# Nanobody changes against a DUF433 domain-containing protein

The target was a bacterial DUF433 domain-containing protein.

Target sequence: MKLDRITINPARMNGQPSIRDLRLTVRRVIELLALYPDRDDLRREYPELEDEDIRQALLYAAACLDDRIVESPVTYEVDPSASIAAH

Starting nanobody, numbered sequentially along the chain: QVQLQESGGGLVQAGSSLRLACAATGSISSINSMGWYRQAPGKQRGMVAIIFKPGITGYADSVKGRFTISRDNAKNTVYLQMNSLKPEDTATYYCHANFSIFLDLDNPEDNYWGQGTQVTVSS

Structure prediction before any mutation:
Amino acid sequence: MKLDRITINPARMNGQPSIRDLRLTVRRVIELLALYPDRDDLRREYPELEDEDIRQALLYAAACLDDRIVESPVTYEVDPSASIAAH
Amino acid sequence: QVQLQESGGGLVQAGSSLRLACAATGSISSINSMGWYRQAPGKQRGMVAIIFKPGITGYADSVKGRFTISRDNAKNTVYLQMNSLKPEDTATYYCHANFSIFLDLDNPEDNYWGQGTQVTVSS
Repeated sequence: MKLDRITINPARMNGQPSIRDLRLTVRRVIELLALYPDRDDLRREYPELEDEDIRQALLYAAACLDDRIVESPVTYEVDPSASIAAH
Repeated sequence: QVQLQESGGGLVQAGSSLRLACAATGSISSINSMGWYRQAPGKQRGMVAIIFKPGITGYADSVKGRFTISRDNAKNTVYLQMNSLKPEDTATYYCHANFSIFLDLDNPEDNYWGQGTQVTVSS
């Protein structure tokens, strides 16, 4: 999977996965999609954000959630350490 | 609970190479990133290199082109290959694992640290 729009820079945003050289993290892009369900409103407020940036942010999140989908939290309300304790 | 065990540190001369290893054990399925931080005396701990579950990596500017992070998923181990070492690379190097998909450094339950390994580079 090639995610060349997703960048990791320790000097910016504490190394959080981010979009290109923008001051926007992947987490923030996902939040913006929820806050601006109309894509035209999103483009108006964040004209620097490109469609490919959004696509790759979603693909990054999906790739990170693959193991979590198998372990689905639908049946439990746990902190991240609870599945570890099951050993 | 995840345990992180570093190895590979030492005393070397400038221009030399070292390879650090960090083996993760315990309930490791929730790890979303692993990386290396370093701390020299009197300085704050800083990120050196990190690798995320999808394979994306990041490096501090001071080490780009000289250090390479890699991962062996079968062994749950990350490596830091450190080439062309300089005296300013002298520090305690800490392995770090983060359970958050977005690298949330503020939640103690998402962050695990090794005990550190010393790297000393003489001129």

All structures and binding effects described here were predicted by computation, and none was measured at the bench.

## The CDR loops and their surroundings

The first candidate was p.Tyr59Phe+p.Ile101Val. Binder Tyr59, in CDR2, grazed target Ile8 and Pro10, while Ile101, in CDR3, made a backbone hydrogen bond to target Tyr60 and lay against Cys64. It scored below the parent, the starting design. Both new residues kept those contacts, but the pose shifted: binder Met47 left target Gly15, and binder Phe102 traded target Ile30 for Tyr60. The shorter valine may have seated CDR3 less well, though neither change was isolated.

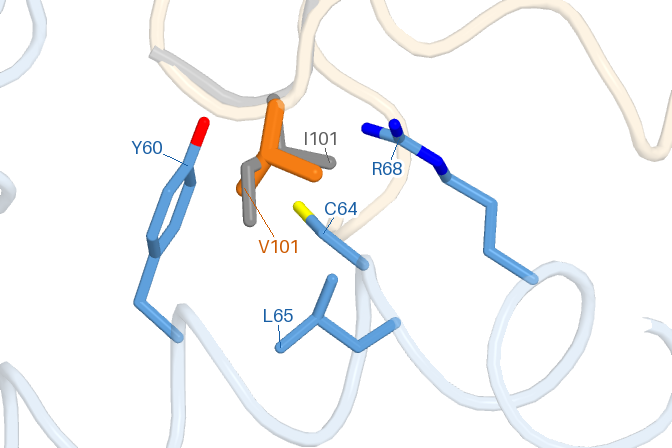
The p.Ile101Val change near target Tyr60, Cys64 and Leu65, with the old side chain gray, the new one orange and target residues blue. The close-ups each come from a single predicted structure, whose polar contacts are dashed; the text follows the consensus of the predictions, so the two can differ.

In p.Leu103Asn+p.Asp110Tyr, both changes fell in CDR3, where Leu103 rested on target Gly15 and Gln16 and Asp110 had no lasting contact. The calculation strongly disfavored the pair and gave no reliable binding geometry. Losing a nonpolar contact at 103 was a plausible cause.

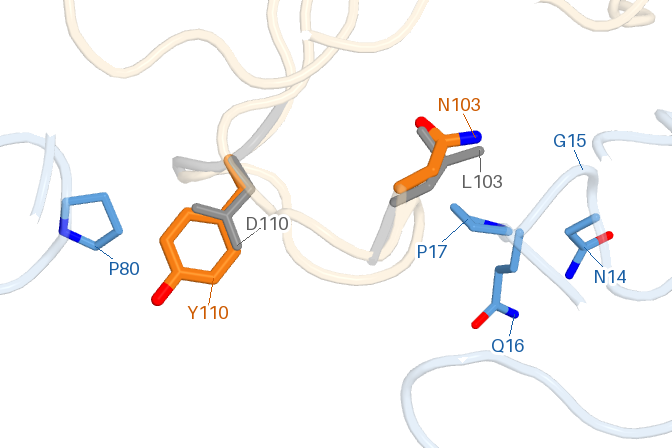
The p.Leu103Asn+p.Asp110Tyr variant overlaid on the parent's pose, with target Asn14, Gly15, Gln16 and Pro17.

Next came p.Ser30Ala+p.Gly58Asp. Binder Ser30, in CDR1, had no consistent partner, and Gly58, in CDR2, brushed target Ile8. This candidate scored far below the parent and could not be placed with confidence. Aspartate may have crowded a charge against Ile8 or strained the backbone, but its effect was not separated from the alanine's.

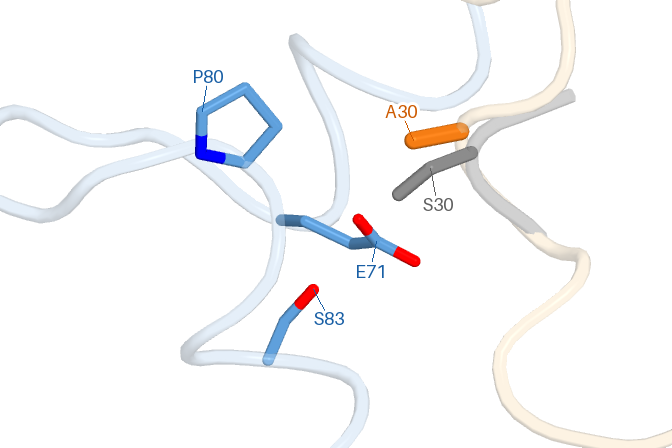
The p.Ser30Ala change overlaid on the parent's pose, with target Glu71, Pro80 and Ser83.

The pair p.Ser27Lys+p.Phe99Arg altered a CDR1 and a CDR3 residue, neither in steady contact with the target. It scored about level with the parent, which was retained. The pose moved, but neither positive side chain found a partner, which probably explained the indifference.

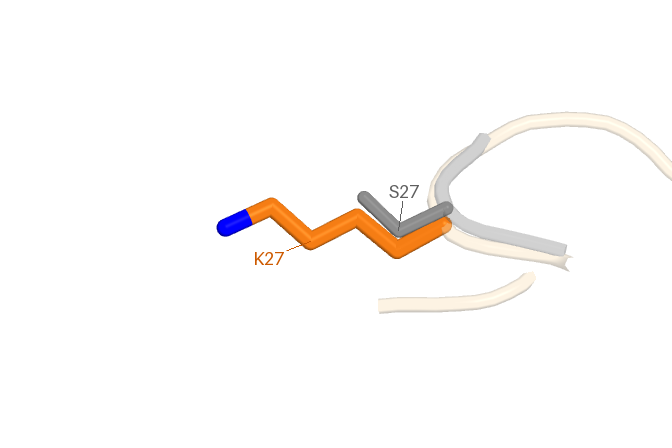
The p.Ser27Lys change, with the old binder overlaid on the new pose and no target residue close enough to draw.

## Around target Tyr60 and Cys64

With p.Ile101Asp, an acid replaced the binder residue that lay against target Cys64 and hydrogen-bonded through its backbone to Tyr60. The candidate was heavily disfavored, and no dependable pose emerged. Aspartate offers the same backbone, so the likely problem was stripping water from a carboxylate on a largely nonpolar surface.

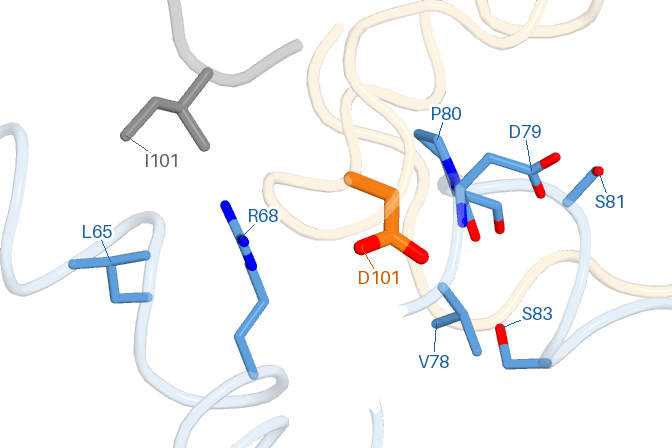
The p.Ile101Asp change overlaid on the parent's pose, with target residues including Leu65, Arg68 and Asp79.

Candidate p.Asn32Ile+p.Ile101Met changed the same CDR3 residue along with CDR1 Asn32, which only skimmed target Cys64. It scored above the parent and took its place. Binder Ile32 now sat firmly against Cys64, and Met101 kept the backbone hydrogen bond while spreading over target Tyr60, Ala61, Cys64 and Leu65. The pose shifted, and binder Met47 lost target Gly15. Fuller nonpolar coverage of the helix probably helped, though the credit could not be divided between the changes.

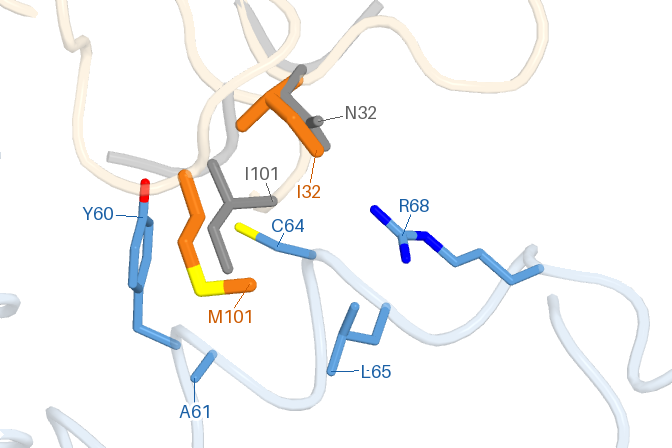
The p.Asn32Ile+p.Ile101Met changes beside target Tyr60, Ala61, Cys64 and Leu65.

Both changes in p.Lys53Leu+p.Tyr59His lay in CDR2. In the new parent, Lys53 leaned on target Cys64, hydrogen-bonded to its backbone and formed a salt bridge with Asp67, while Tyr59 still grazed Ile8 and Pro10. The calculation strongly disfavored this candidate, leaving its placement uncertain. Leucine cannot reproduce the polar interactions of the lysine's amine, a likely cost, although histidine may have contributed.

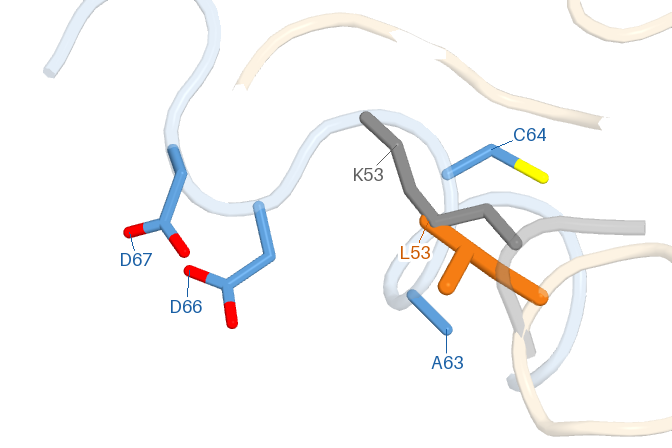
The p.Lys53Leu change near target Ala63, Cys64, Asp66 and Asp67.

The single change p.Pro54Ile replaced a CDR2 proline nestled against target Tyr60, Ala63 and Cys64. It scored below the parent. Isoleucine kept Tyr60 and Ala63 but lost Cys64; binder Ile56 and Met101 also lost their packing with Tyr60, and Leu103 left target Gly15. The compact, rigid proline probably held the loop in a shape that let its neighbors fit.

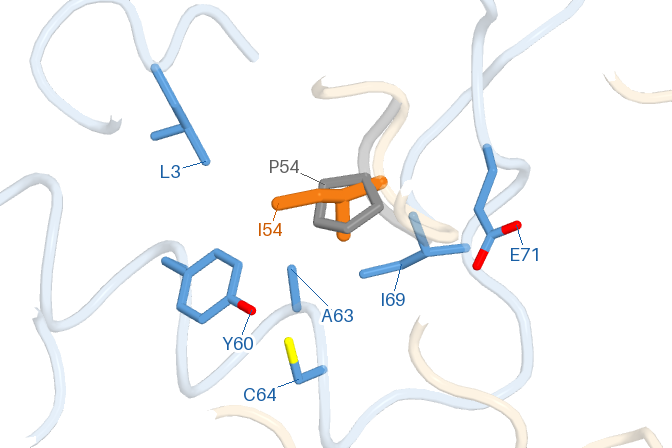
The p.Pro54Ile change near target Leu3, Tyr60, Ala63 and Cys64, with the old binder overlaid on the new pose.

## The surface at target Val26, Arg27 and Ile30

In p.Tyr59Phe+p.Phe102Asn, binder Tyr59 lightly touched target Ile8 and Pro10, and CDR3 Phe102 covered Val26, Arg27 and Ile30. The pair was disfavored relative to the parent. Phe59 kept its light contacts, but Asn102 reached only Arg27. Binder Pro54 exchanged target Cys64 for Leu3, Met101 lost Leu65, and Leu103 lost Gln16. Removing the ring at 102 seemed the likelier cause, although p.Tyr59Phe was never tested alone.

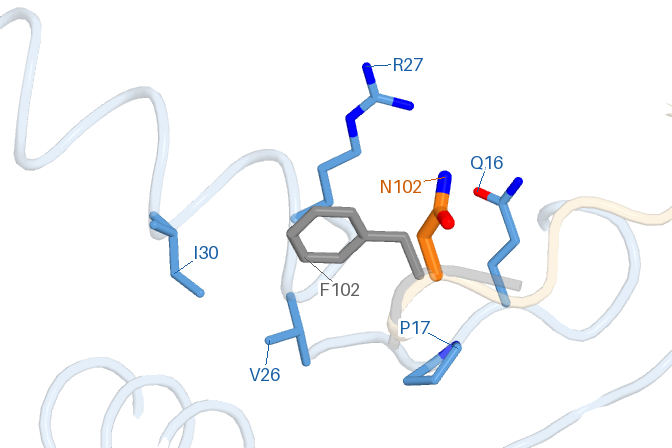
The p.Phe102Asn change facing target Val26, Arg27 and Ile30.

Candidate p.Phe102Leu put an aliphatic side chain in place of that same ring over target Val26, Arg27 and Ile30. It scored far below the parent, with no trustworthy pose. Being nonpolar was apparently insufficient, and the breadth of the ring may have mattered. The contacts did not explain why leucine fared worse than the asparagine-containing pair.

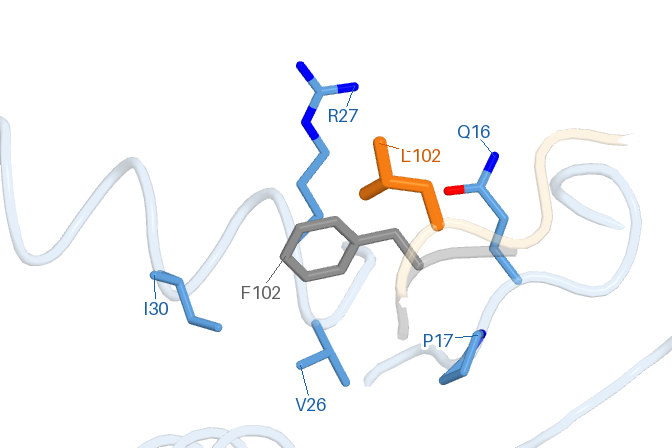
The p.Phe102Leu change with target Gln16, Pro17, Val26, Arg27 and Ile30.

## The patch around target Ile8 and the interface rim

The change p.Ile56Met concerned a CDR2 residue set against target Leu3, Ile6, Ile8 and Tyr60. The calculation favored it, and it was carried into the parent. Methionine touched the same residues, so the contacts alone did not explain the gain. Its flexible, unbranched chain may have fitted this hydrophobic patch more closely.

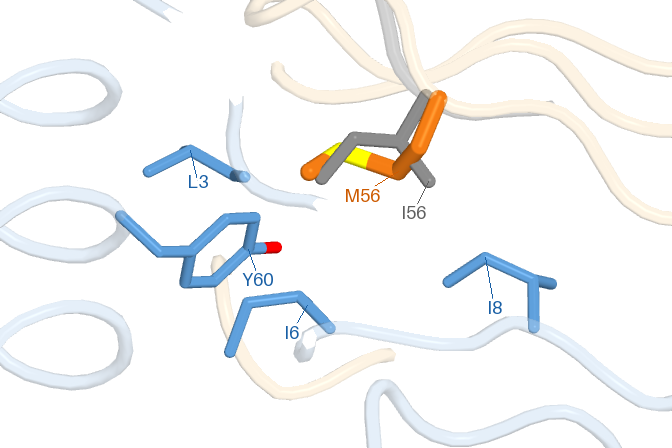
The p.Ile56Met change among target Leu3, Ile6, Ile8 and Tyr60.

In CDR3, p.Asp104Ser removed an acid that just reached target Arg27. The candidate scored below the parent, and serine made no lasting contact. Even a loose attraction between aspartate and arginine may have been useful.

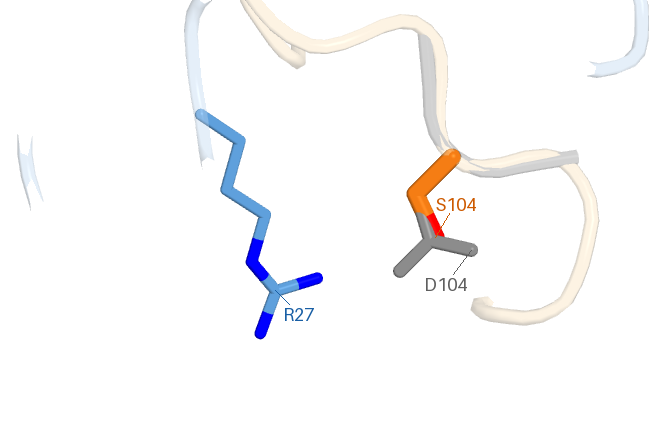
The p.Asp104Ser change near target Arg27.

In CDR1, p.Ser29Gly removed a side chain that brushed target Asp67. The calculation showed no real preference, and the parent stayed. Glycine had no steady contact, while binder Lys53 gained packing against target Cys64. The serine's light touch apparently contributed little.

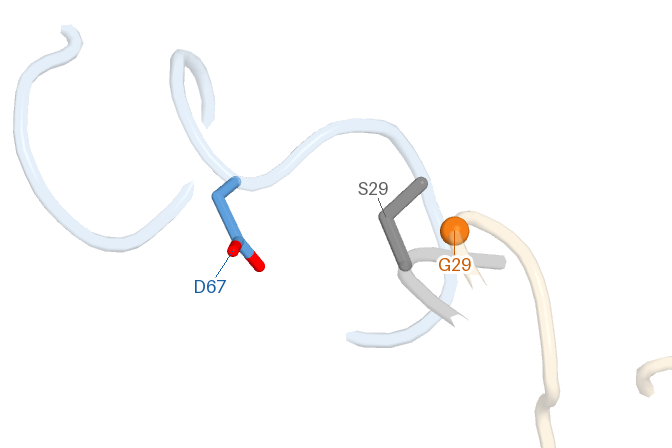
The p.Ser29Gly change near target Asp67.

With p.Phe52Pro, CDR2 gave up a ring that spanned target Ile8, Pro17 and Tyr60. This candidate was disfavored. Proline retained only Ile8. Binder Leu103 moved from target Gly15 and Gln16 to Pro17, and Met101 lost its packing with Tyr60, although Lys53 gained packing with Cys64. The ring probably bridged the target's loop and helix in a way that proline was too small to match.

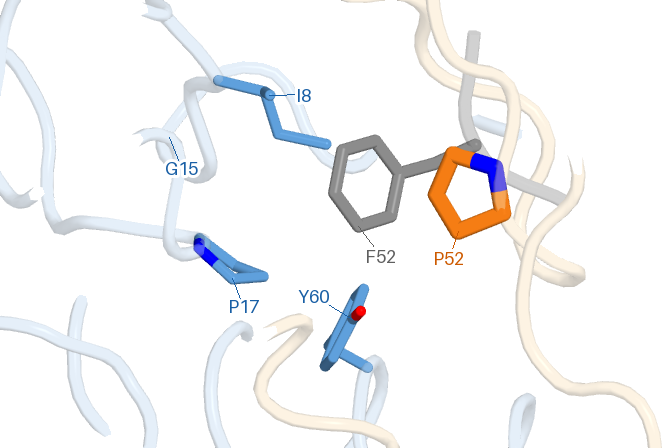
The p.Phe52Pro change with target Ile8, Gly15, Pro17 and Tyr60.

Candidate p.Ser30Arg+p.Asp110Tyr changed CDR1 Ser30, which by now grazed target Asp67, and CDR3 Asp110, which had no stable partner. It scored above the parent, and both changes were kept. Neither new side chain made a steady contact. Binder Lys53 gained packing against target Cys64, but it had also done so in candidates that were not favored, so the contacts left the gain unexplained. A more positive binder might suit the acidic region around Asp67. The result also pointed to p.Leu103Asn as the likelier liability in the earlier pair containing p.Asp110Tyr.

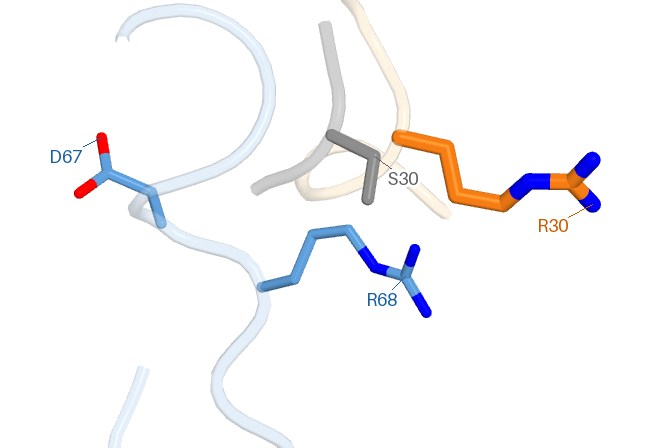
The p.Ser30Arg change near target Asp67 and Arg68.

## The central contacts of CDR2 and CDR3

In p.Ile50Val+p.Pro54Ile, binder Ile50 lightly touched target Ile8, and Pro54 sat against Tyr60, Ala63 and Cys64. The pair scored far below the parent and yielded no convincing pose. The proline replacement had already been disfavored alone. Shortening residue 50 may have deepened the loss, though the parent had also changed since then.

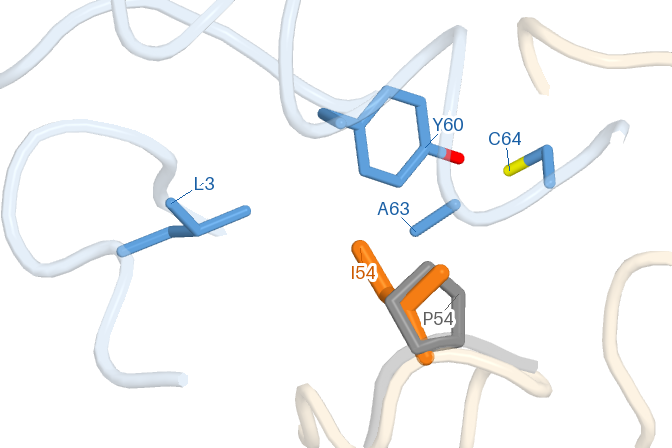
The p.Pro54Ile change overlaid on the parent's pose, with target Leu3, Tyr60, Ala63 and Cys64.

The pair p.Pro54Val+p.Met56Glu replaced the same proline together with the methionine covering target Leu3, Ile6, Ile8 and Tyr60. It was strongly disfavored, and its position on the target remained unresolved. Glutamate would bring a charge onto a hydrophobic patch and valine would remove the loop's ring constraint, so either could have been responsible.

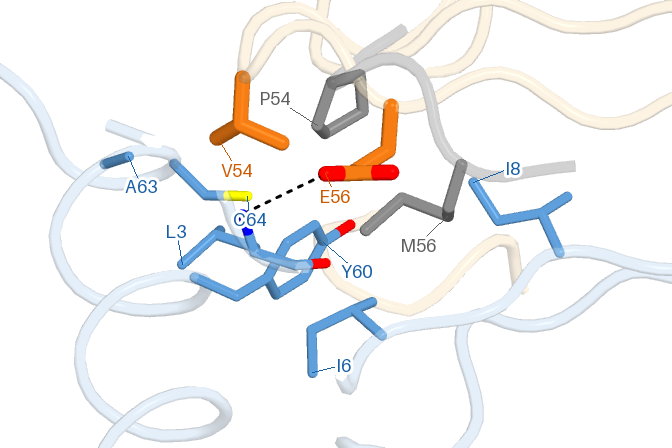
The p.Pro54Val+p.Met56Glu changes with target Leu3, Ile6, Ile8, Tyr60, Ala63 and Cys64.

Candidate p.Leu103His altered the CDR3 leucine lying on target Gly15 and Gln16. It scored far below the parent. Histidine kept Gln16 and hydrogen-bonded to the backbone of target Asn14, which binder Leu105 now also contacted. However, the Gly15 contact disappeared, binder Met101 lost its packing with target Tyr60, and Phe102 left Val26. The new bond apparently did not repay the disturbed packing, and the result fitted the earlier suspicion that this position preferred a nonpolar residue.

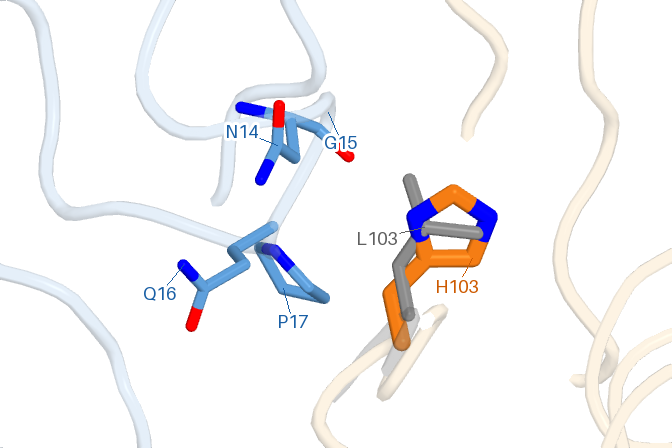
The p.Leu103His change beside target Asn14, Gly15, Gln16 and Pro17.

The change p.Phe102Val put a short, branched side chain where the binder's ring covered target Val26, Arg27 and Ile30. The calculation disfavored it by a wide margin and found no reliable pose. Like leucine and asparagine, valine probably could not span that surface.

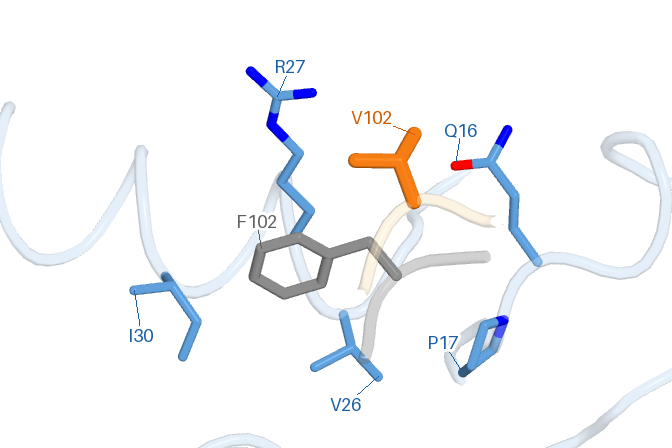
The p.Phe102Val change with target Gln16, Pro17, Val26, Arg27 and Ile30.

## What the predictions favored on this target

The best design carried p.Ser30Arg+p.Asn32Ile+p.Ile56Met+p.Ile101Met+p.Asp110Tyr. It scored far above the starting nanobody, and its predicted interface was moderately confident.

Final sequence: QVQLQESGGGLVQAGSSLRLACAATGSISRIISMGWYRQAPGKQRGMVAIIFKPGMTGYADSVKGRFTISRDNAKNTVYLQMNSLKPEDTATYYCHANFSMFLDLDNPEYNYWGQGTQVTVSS

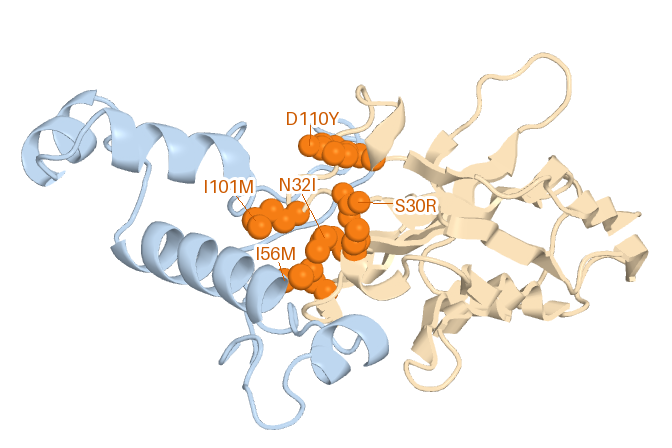
The whole final complex, with the target pale blue, the binder pale orange and the side chains that differ from the start as orange spheres.

The predictions favored broad nonpolar coverage of the target helix bearing Tyr60 and Cys64. Binder Met101 and Ile32, introduced together, supplied this alongside the compact Pro54, with backbone hydrogen bonding from Met101 to Tyr60. Binder Lys53 added a hydrogen bond to the Cys64 backbone. On the target's Leu3, Ile6 and Ile8 patch, flexible methionine at binder position 56 was preferred to isoleucine.

Aromatic rings were favored at binder positions 52, bridging target Ile8, Pro17 and Tyr60, and 102, covering Val26, Arg27 and Ile30. Binder Leu103 suited the target's Gly15 and Gln16 loop, while framework Met47, which was never varied, rested on Pro10. At the rim, the calculation preferred keeping binder Asp104 near target Arg27, and favored Arg30 with Tyr110 as a pair without a clear structural reason.

The predictions argued against shrinking either ring, replacing Pro54, placing an acid at 101 or making 103 polar. On the weaker evidence of paired changes, they also discouraged acids at 56 and 58 and the loss of Lys53. Overall, they favored close-fitting nonpolar side chains at the center of the interface, with charges kept to its edge.